# Interface edits in a minibinder against the arsenical resistance repressor ArsD

Target, ArsD from Bacillota: MKKNIEIFTLKGQDTATLNSGCSACSSGCEPVAHTIPSTITAFEEHYGALADITRFDLEEHNTKQVADRLQAVYTGSGEQLIITASNIRFILSKLAPIVAIDGRLVANNYVPTADELKYAIDHGKGIDASICS

Starting 67-residue minibinder: DEFEELSEIIDRMIEIAAEMDEEEFIRRAIELLRQRGLEDAENAKNAVYIIRILYRRRRRRRRRRRR

Structure prediction before any mutation:
Amino acid sequence: MKKNIEIFTLKGQDTATLNSGCSACSSGCEPVAHTIPSTITAFEEHYGALADITRFDLEEHNTKQVADRLQAVYTGSGEQLIITASNIRFILSKLAPIVAIDGRLVANNYVPTADELKYAIDHGKGIDASICS
Amino acid sequence: DEFEELSEIIDRMIEIAAEMDEEEFIRRAIELLRQRGLEDAENAKNAVYIIRILYRRRRRRRRRRRR
């Protein structure tokens, strides 16, 4: 059964500002500069049959519509964040990229890999433990 | 404006996140909001939530290394 992955991004920002990757471990770690576009490409290439990916961006969608959808994701996840058309740019500036699977929050402020998305689908789990209850 | 001040507070708090536990961290964030006159704004609650999420992300990374 196909899942629905929703990714909320801010235009001009597709980097992981808090991505802890192994690049901080010691010398010799591989670079971890992956982006949301590269994750989407890799996921569709290797796992595209598992889910559809929809991206929401304030420059391509009505701001209120994006805010309402993101609010539904956070409310459905049991989180108490209030998202409106007036504050969504501020929220995304701190928490993007935000990833949901079937309307449930699985990551915020983290650029997952395609493999992490697959793992989350297979096990019904979030990628970011701060979101899980 | 209000969002710029909230953003500055968030950034400042994240710089010191590793040095205190969550309860002390949130108390200091709220105190900083009070000093700026922002404690009663509705977006102040969002800011505290965002700060908590970003704090937990930094602390979760460290806990993973500990196992």

In the starting model, binder helix 1 lay against target Phe90 and Lys94, while helix 3 reached target Tyr74, Glu79, Leu81, Ile82 and Leu95 and the loops around Tyr110 and Asp128. All structures and outcomes were computed predictions, and none was confirmed by experiment.

Each variant was compared with its parent, the best design at that point. Residues numbered above 67 belong to the target, and lower numbers belong to the binder unless marked otherwise.

## 1. F3L, E23R and R67Q

The variant carrying F3L, E23R and R67Q outperformed the starting design in predicted binding and became the parent. Leu3 in helix 1 kept the phenylalanine's contacts with Asn87 and Phe90 but left Ser86, and Ser7 gained packing against Phe90. Positions 23 and 67 made no lasting target contact, so a better fit of the smaller leucine is a plausible, though unisolated, cause.

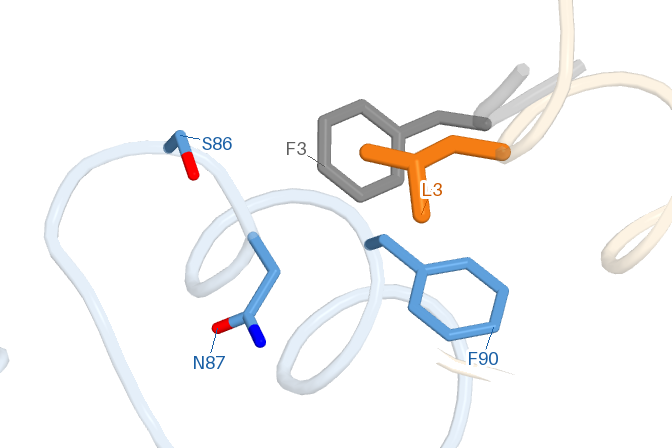
F3L beside target Ser86, Asn87 and Phe90, with the old side chain gray, the new one orange and target residues blue. These views use one predicted model apiece and draw its polar contacts as dashes; the discussion ignores those that don't recur across predictions.

## 2. S7T, A18V and R65Y

Introducing S7T, A18V and R65Y lowered predicted affinity. Ser7 had touched Phe90 and hydrogen-bonded to Lys94, whereas Thr7 only rested against Lys94. Threonine's extra methyl group may have misaligned the hydroxyl. The other two positions stayed off the target.

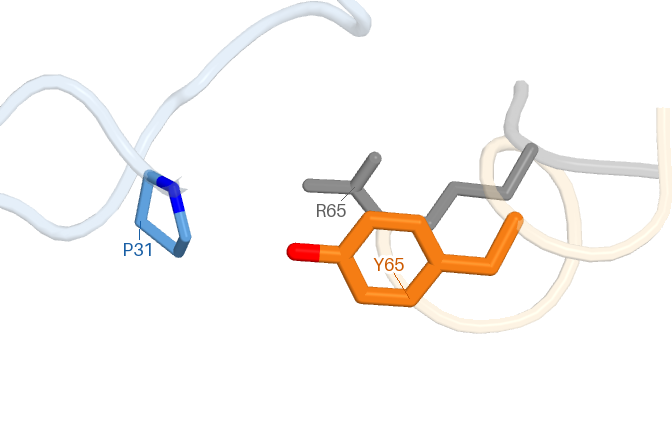
R65Y near target Pro31, with the old binder overlaid on the new pose.

## 3. I50A, R57Q and R61P

For I50A, R57Q and R61P, all in helix 3, modelled binding worsened. Ile50 had packed against Phe90, Lys94 and Leu95, but alanine only grazed Leu81 and Leu95, and the binder shifted. Gln57 added a hydrogen bond to the Asn108 backbone, while Pro61 lost contact with target Ser20. Reduced hydrophobic bulk and a helix-disrupting proline could both have contributed.

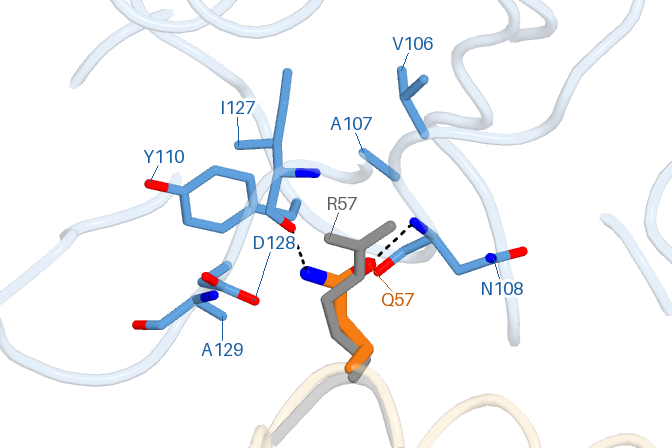
R57Q near target Asn108, Tyr110 and Asp128, with the old binder overlaid on the new pose.

## 4. L3E, D11N and R65K

When L3E, D11N and R65K were applied, predicted binding fell sharply. Neutral Asn11 could not keep the salt bridge from Asp11 to Lys94. Glu3 lost Asn87 and placed a carboxylate against Phe90, probably a poor match for that nonpolar ring. Position 65 remained out of contact.

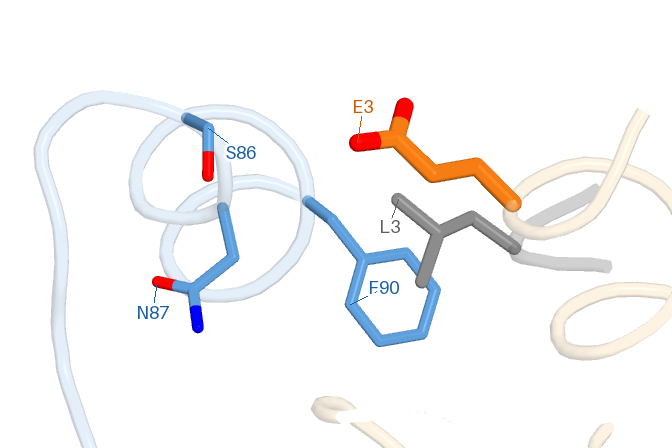
L3E beside target Ser86, Asn87 and Phe90.

## 5. D11E, Y49Q and I53V

The variant carrying D11E, Y49Q and I53V fell far short of the parent in predicted binding. Glu11 preserved the Lys94 salt bridge. In helix 3, Tyr49 had packed against Tyr74, Glu79 and Leu81 and hydrogen-bonded to Glu79, whereas Gln49 touched only Gln80 and Leu81. Val53 kept Leu95 and added Asn108. The binder moved and lost its Asn43 bond to Asn87, perhaps because the tyrosine had helped to position it.

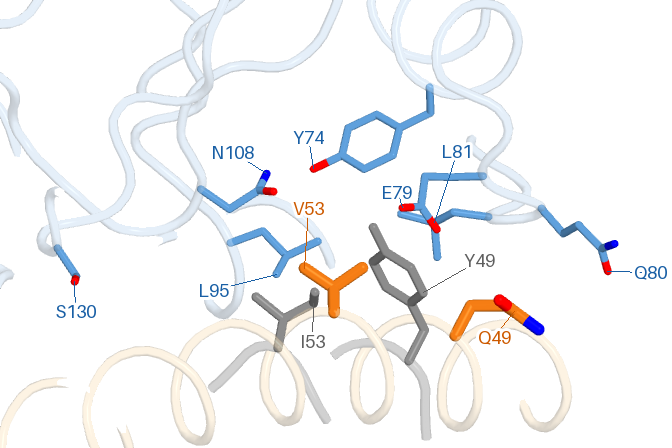
Y49Q and I53V among target Tyr74, Glu79, Leu81, Leu95 and Asn108.

## 6. I10W, I53N and R65N

Introducing I10W, I53N and R65N greatly lowered predicted affinity. The variant could not be placed reliably, so its contacts were unknown. In the parent, Ile10 lay against Phe90 and Lys94, where tryptophan may have been too large, and Ile53 met Leu95, an unlikely partner for polar asparagine.

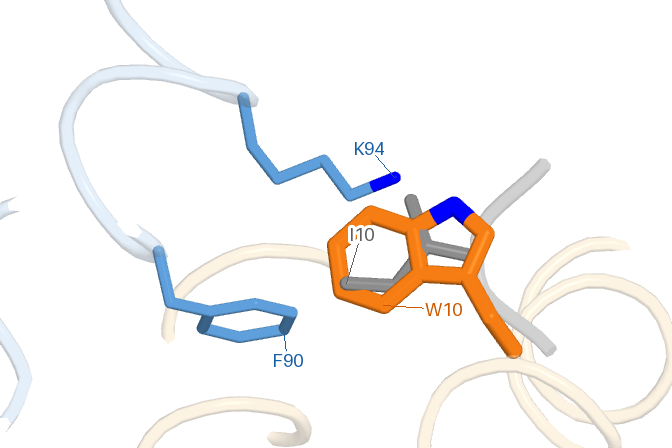
I10W with target Phe90 and Lys94.

## 7. I10V, N43L and R58V

With I10V, N43L and R58V, modelled binding became much worse. Val10, one carbon smaller than isoleucine, no longer reached Phe90, and leucine at loop position 43 could not hydrogen-bond to Asn87. New contacts from Val58, Arg57 and Arg61 to target Leu18 apparently did not compensate.

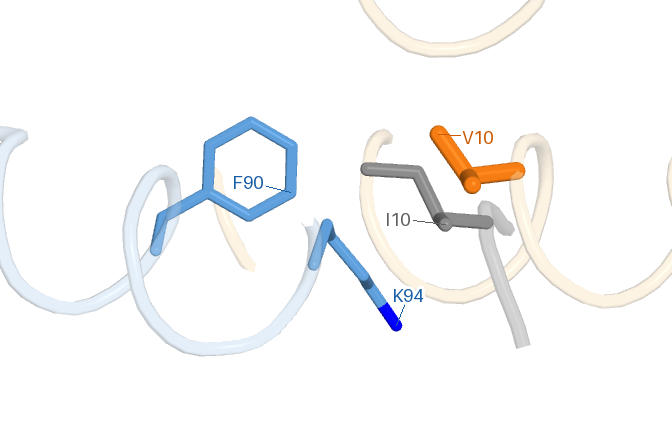
I10V with target Phe90 and Lys94.

## 8. A18M, Y49Q and R57I

When A18M, Y49Q and R57I were applied, predicted binding went down. Gln49 again gave up Tyr74 and Glu79 in a displaced pose that lacked the Asn43 bond to Asn87, suggesting that glutamine was a poor substitute for the ring. Ile57 touched Asn108 in place of Tyr110, and Met18 stayed clear of the target.

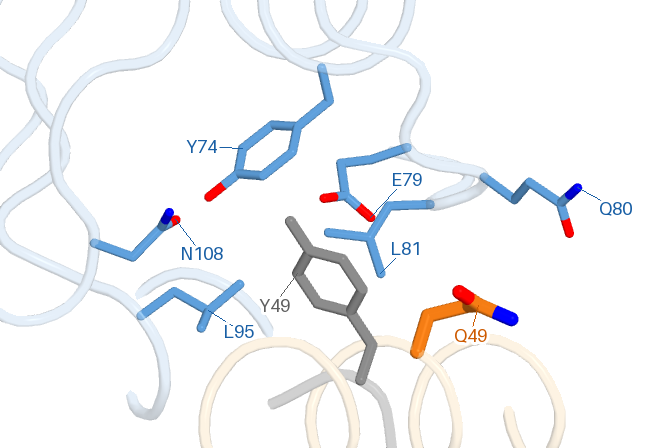
Y49Q among target Tyr74, Glu79, Gln80 and Leu81.

## 9. N43H, N46F and R60Y

The variant carrying N43H, N46F and R60Y was predicted to bind far less well than the parent. No dependable pose emerged. The edits replaced three polar partners with rings: Asn43 had bonded to Asn87, Asn46 to the Ile82 backbone, and Arg60 had formed a salt bridge with Asp128. Lost bonds or crowding could explain the result.

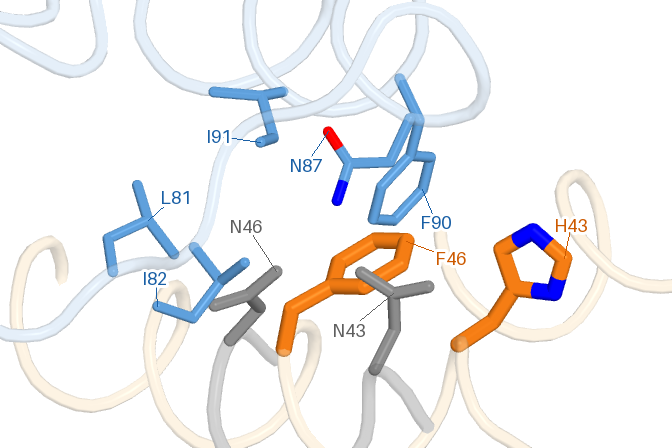
N46F and N43H near target Leu81, Ile82 and Asn87.

## 10. I10T, R56P and R65L

Introducing I10T, R56P and R65L sharply reduced predicted affinity. Thr10, like valine, kept Lys94 but lost Phe90. Neither of the other positions held a target contact, yet Pro56 may have distorted helix 3, where Ile53, Arg57 and Arg60 lost packing against Leu95, Tyr110 and Asp128, respectively.

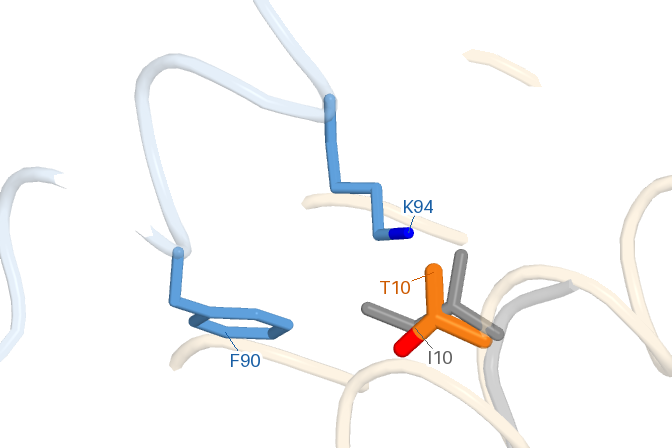
I10T with target Phe90 and Lys94, the old binder overlaid on the new pose.

## 11. I16L, F25I and Y49F

For I16L, F25I and Y49F, modelled binding held about level, and the parent was retained. Positions 16 and 25 lay outside the interface. Phe49, lacking the hydroxyl, left Glu79 and Tyr74 and settled against Gln80 and Leu81 as the binder shifted. New packing by Asn46 against Ile91, and by Ile53 against Glu79 and Leu81, may have offset the loss.

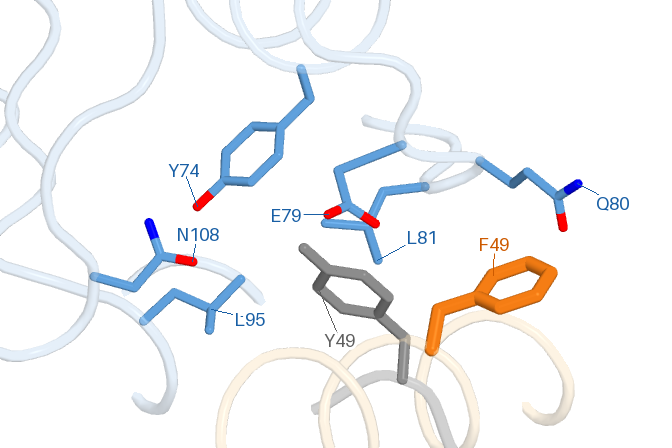
Y49F among target Tyr74, Glu79, Gln80 and Leu81.

## 12. S7G, Y49V and R65A

When S7G, Y49V and R65A were applied, predicted binding declined. Gly7 had no hydroxyl to offer Lys94, and the short Val49 retained only Leu81 of the tyrosine's partners. Ile50 also lost Phe90. With position 65 out of contact, thinner packing along both interface helices was the likely cause.

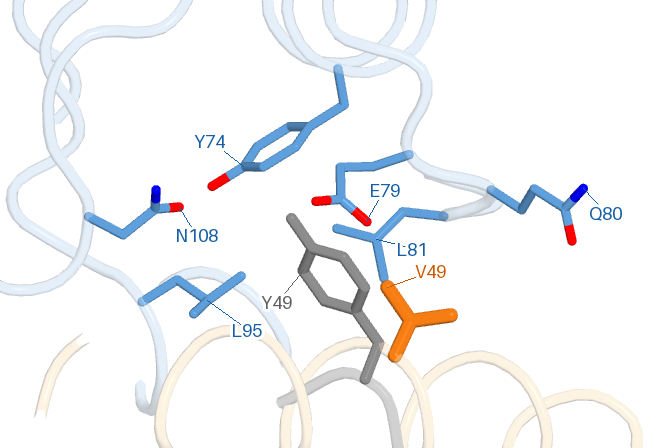
Y49V among target Tyr74, Glu79 and Leu81.

## 13. L32M, R58E and R65A

The variant carrying L32M, R58E and R65A roughly matched the parent in predicted binding and was not carried forward. None of these positions engaged the target before or after, which probably explains why even the charge reversal at 58 was tolerated.

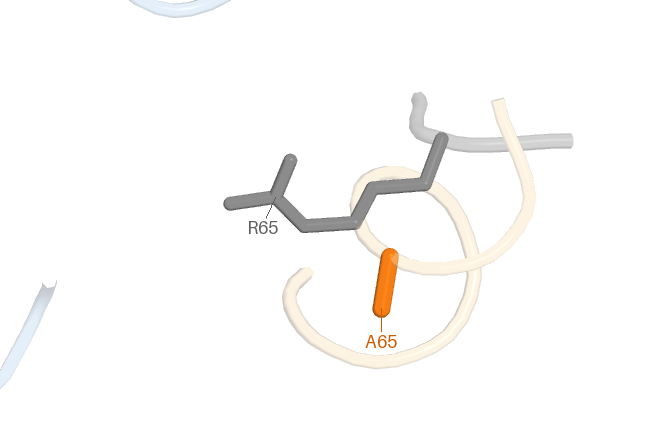
R65A with the old binder overlaid on the new pose and no target residue near enough to draw.

## 14. L3R, N46T and R61Y

Introducing L3R, N46T and R61Y lowered predicted affinity. Thr46 packed against Phe90 and Ile91 but lacked the asparagine's bond to the Ile82 backbone. Arg3 exchanged its packing for a bond to the Ser86 backbone, and Tyr61 met Ala129 instead of target Ser20. The binder shifted and lost the Asn43 bond to Asn87, so the new contacts seemingly came at the cost of better ones.

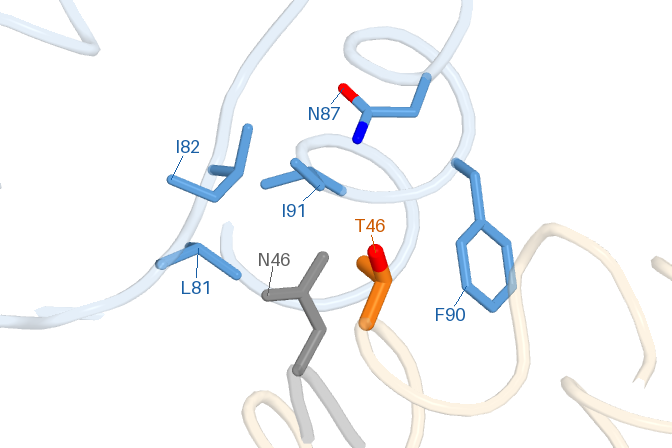
N46T near target Leu81, Ile82, Phe90 and Ile91.

## 15. D11E, I50S and R56K

With D11E, I50S and R56K, modelled binding worsened. Glu11 again kept the Lys94 salt bridge, and Lys56 only brushed Ser130. Ser50 lost Phe90 and Leu95, and neighbouring Tyr49 lost its bond to Glu79. As with alanine, a small side chain at 50 appeared to underfill this hydrophobic patch.

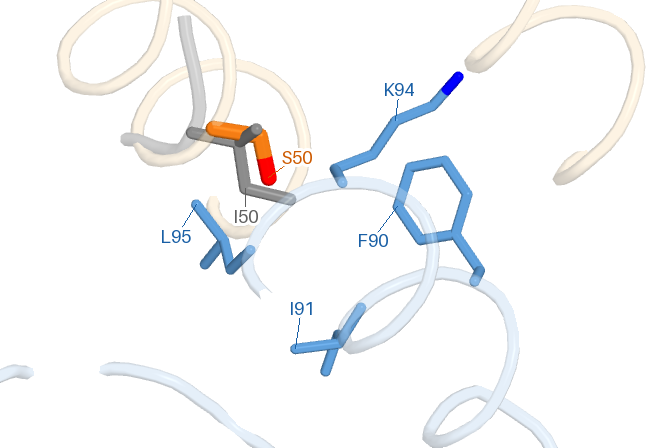
I50S against target Phe90, Ile91, Lys94 and Leu95.

## 16. I14M, I53R and R60A

When I14M, I53R and R60A were applied, predicted binding went up, and this variant became the parent. Ile53 had packed against Leu95, whereas the longer, positive Arg53 formed a salt bridge with Glu79 and a hydrogen bond to the Ser130 backbone. Ile50 added Ile91, and the Ser7 backbone bonded to Lys94. Ala60 gave up the Asp128 salt bridge, although Arg57 paired with that aspartate in this design, and Met14 made no lasting contact. Arg53 was the likeliest contributor but was not tested alone.

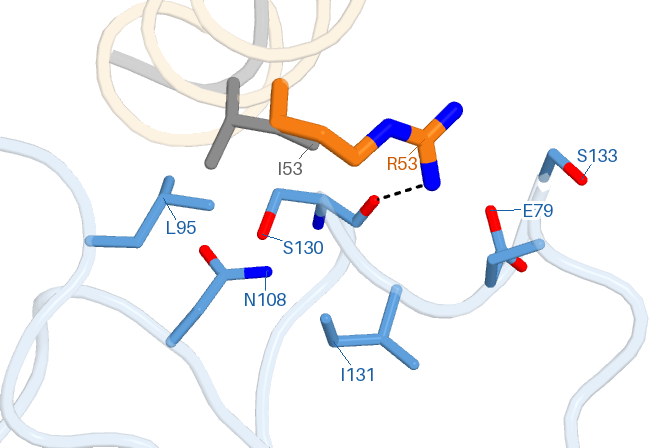
I53R among target Glu79, Leu95, Asn108 and Ser130.

## 17. L32M, E42Q and Y49V

The variant carrying L32M, E42Q and Y49V underperformed the new parent in predicted binding. Val49 still touched Glu79 and Leu81 but lost Tyr74 and the hydrogen bond, and helix 1 contacts at Leu3 and Ser7 loosened. A new contact between loop residue Gln42 and Ile82 was apparently insufficient, and Met32 stayed off the target.

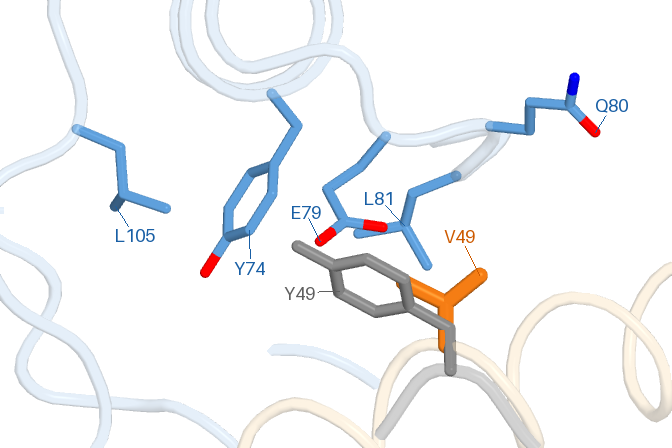
Y49V among target Tyr74, Glu79, Leu81 and Leu105.

## 18. N43T, Y49F and R57I

Introducing N43T, Y49F and R57I reduced predicted affinity. Each edit removed a polar link: the hydrogen bonds from Asn43 to Asn87 and from Tyr49 to Glu79, and the salt bridge from Arg57 to Asp128. Phe49 kept the ring's packing and had been tolerated in variant 11, which points tentatively to positions 43 and 57, although the parent differed.

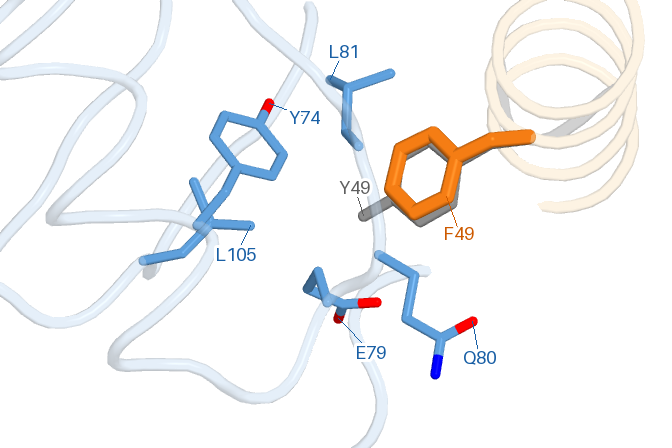
Y49F among target Tyr74, Glu79, Leu81 and Leu105.

## 19. E2M, Y49V and R53I

For E2M, Y49V and R53I, modelled binding worsened greatly. Val49 kept only Leu81, while Ile53 packed against Glu79, Leu95 and Asn108 without the arginine's polar bonds. Met2 made no lasting contact. Arg52 took up a salt bridge with Glu79, but this apparently could not replace the lost interactions, which included the Asn43 bond to Asn87.

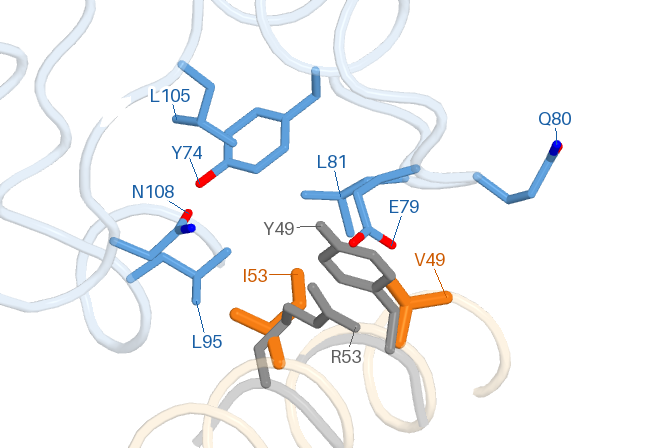
R53I and Y49V among target Tyr74, Glu79, Leu81, Leu95 and Asn108.

## The final design and what the predictions favor

The best design was variant 16: DELEELSEIIDRMMEIAAEMDEREFIRRAIELLRQRGLEDAENAKNAVYIIRRLYRRRRARRRRRRQ

It carried F3L, I14M, E23R, I53R, R60A and R67Q. Its predicted binding was far better than that of the starting design, and its interface was modelled with confidence.

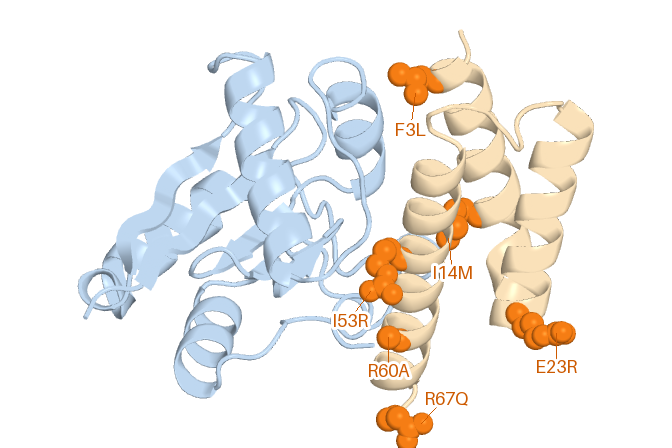
The final complex, with the target pale blue, the binder pale orange and side chains that differ from the start as orange spheres.

Because edits always came in groups, preferences at single positions remain inferences. The predictions favored aliphatic side chains over target Phe90, Lys94 and Leu95, supplied by binder Leu3, Ile10 and Ile50. Around that patch they favored matched polar partners: Ser7 and an acidic residue at 11 for Lys94, Asn43 for Asn87, Asn46 for the Ile82 backbone, and Arg57 for Tyr110 and Asp128. Near target Glu79, they favored a long, positive side chain at 53 and an aromatic ring at 49, where tyrosine also supplied a hydrogen bond.

The predictions disfavored variants that shrank positions 10 or 50, removed the ring at 49, neutralized 11, put bulky rings at 10, 43 or 46, or introduced proline into helix 3. Positions away from the target, such as 16, 25, 32 and 65, appeared more tolerant of change.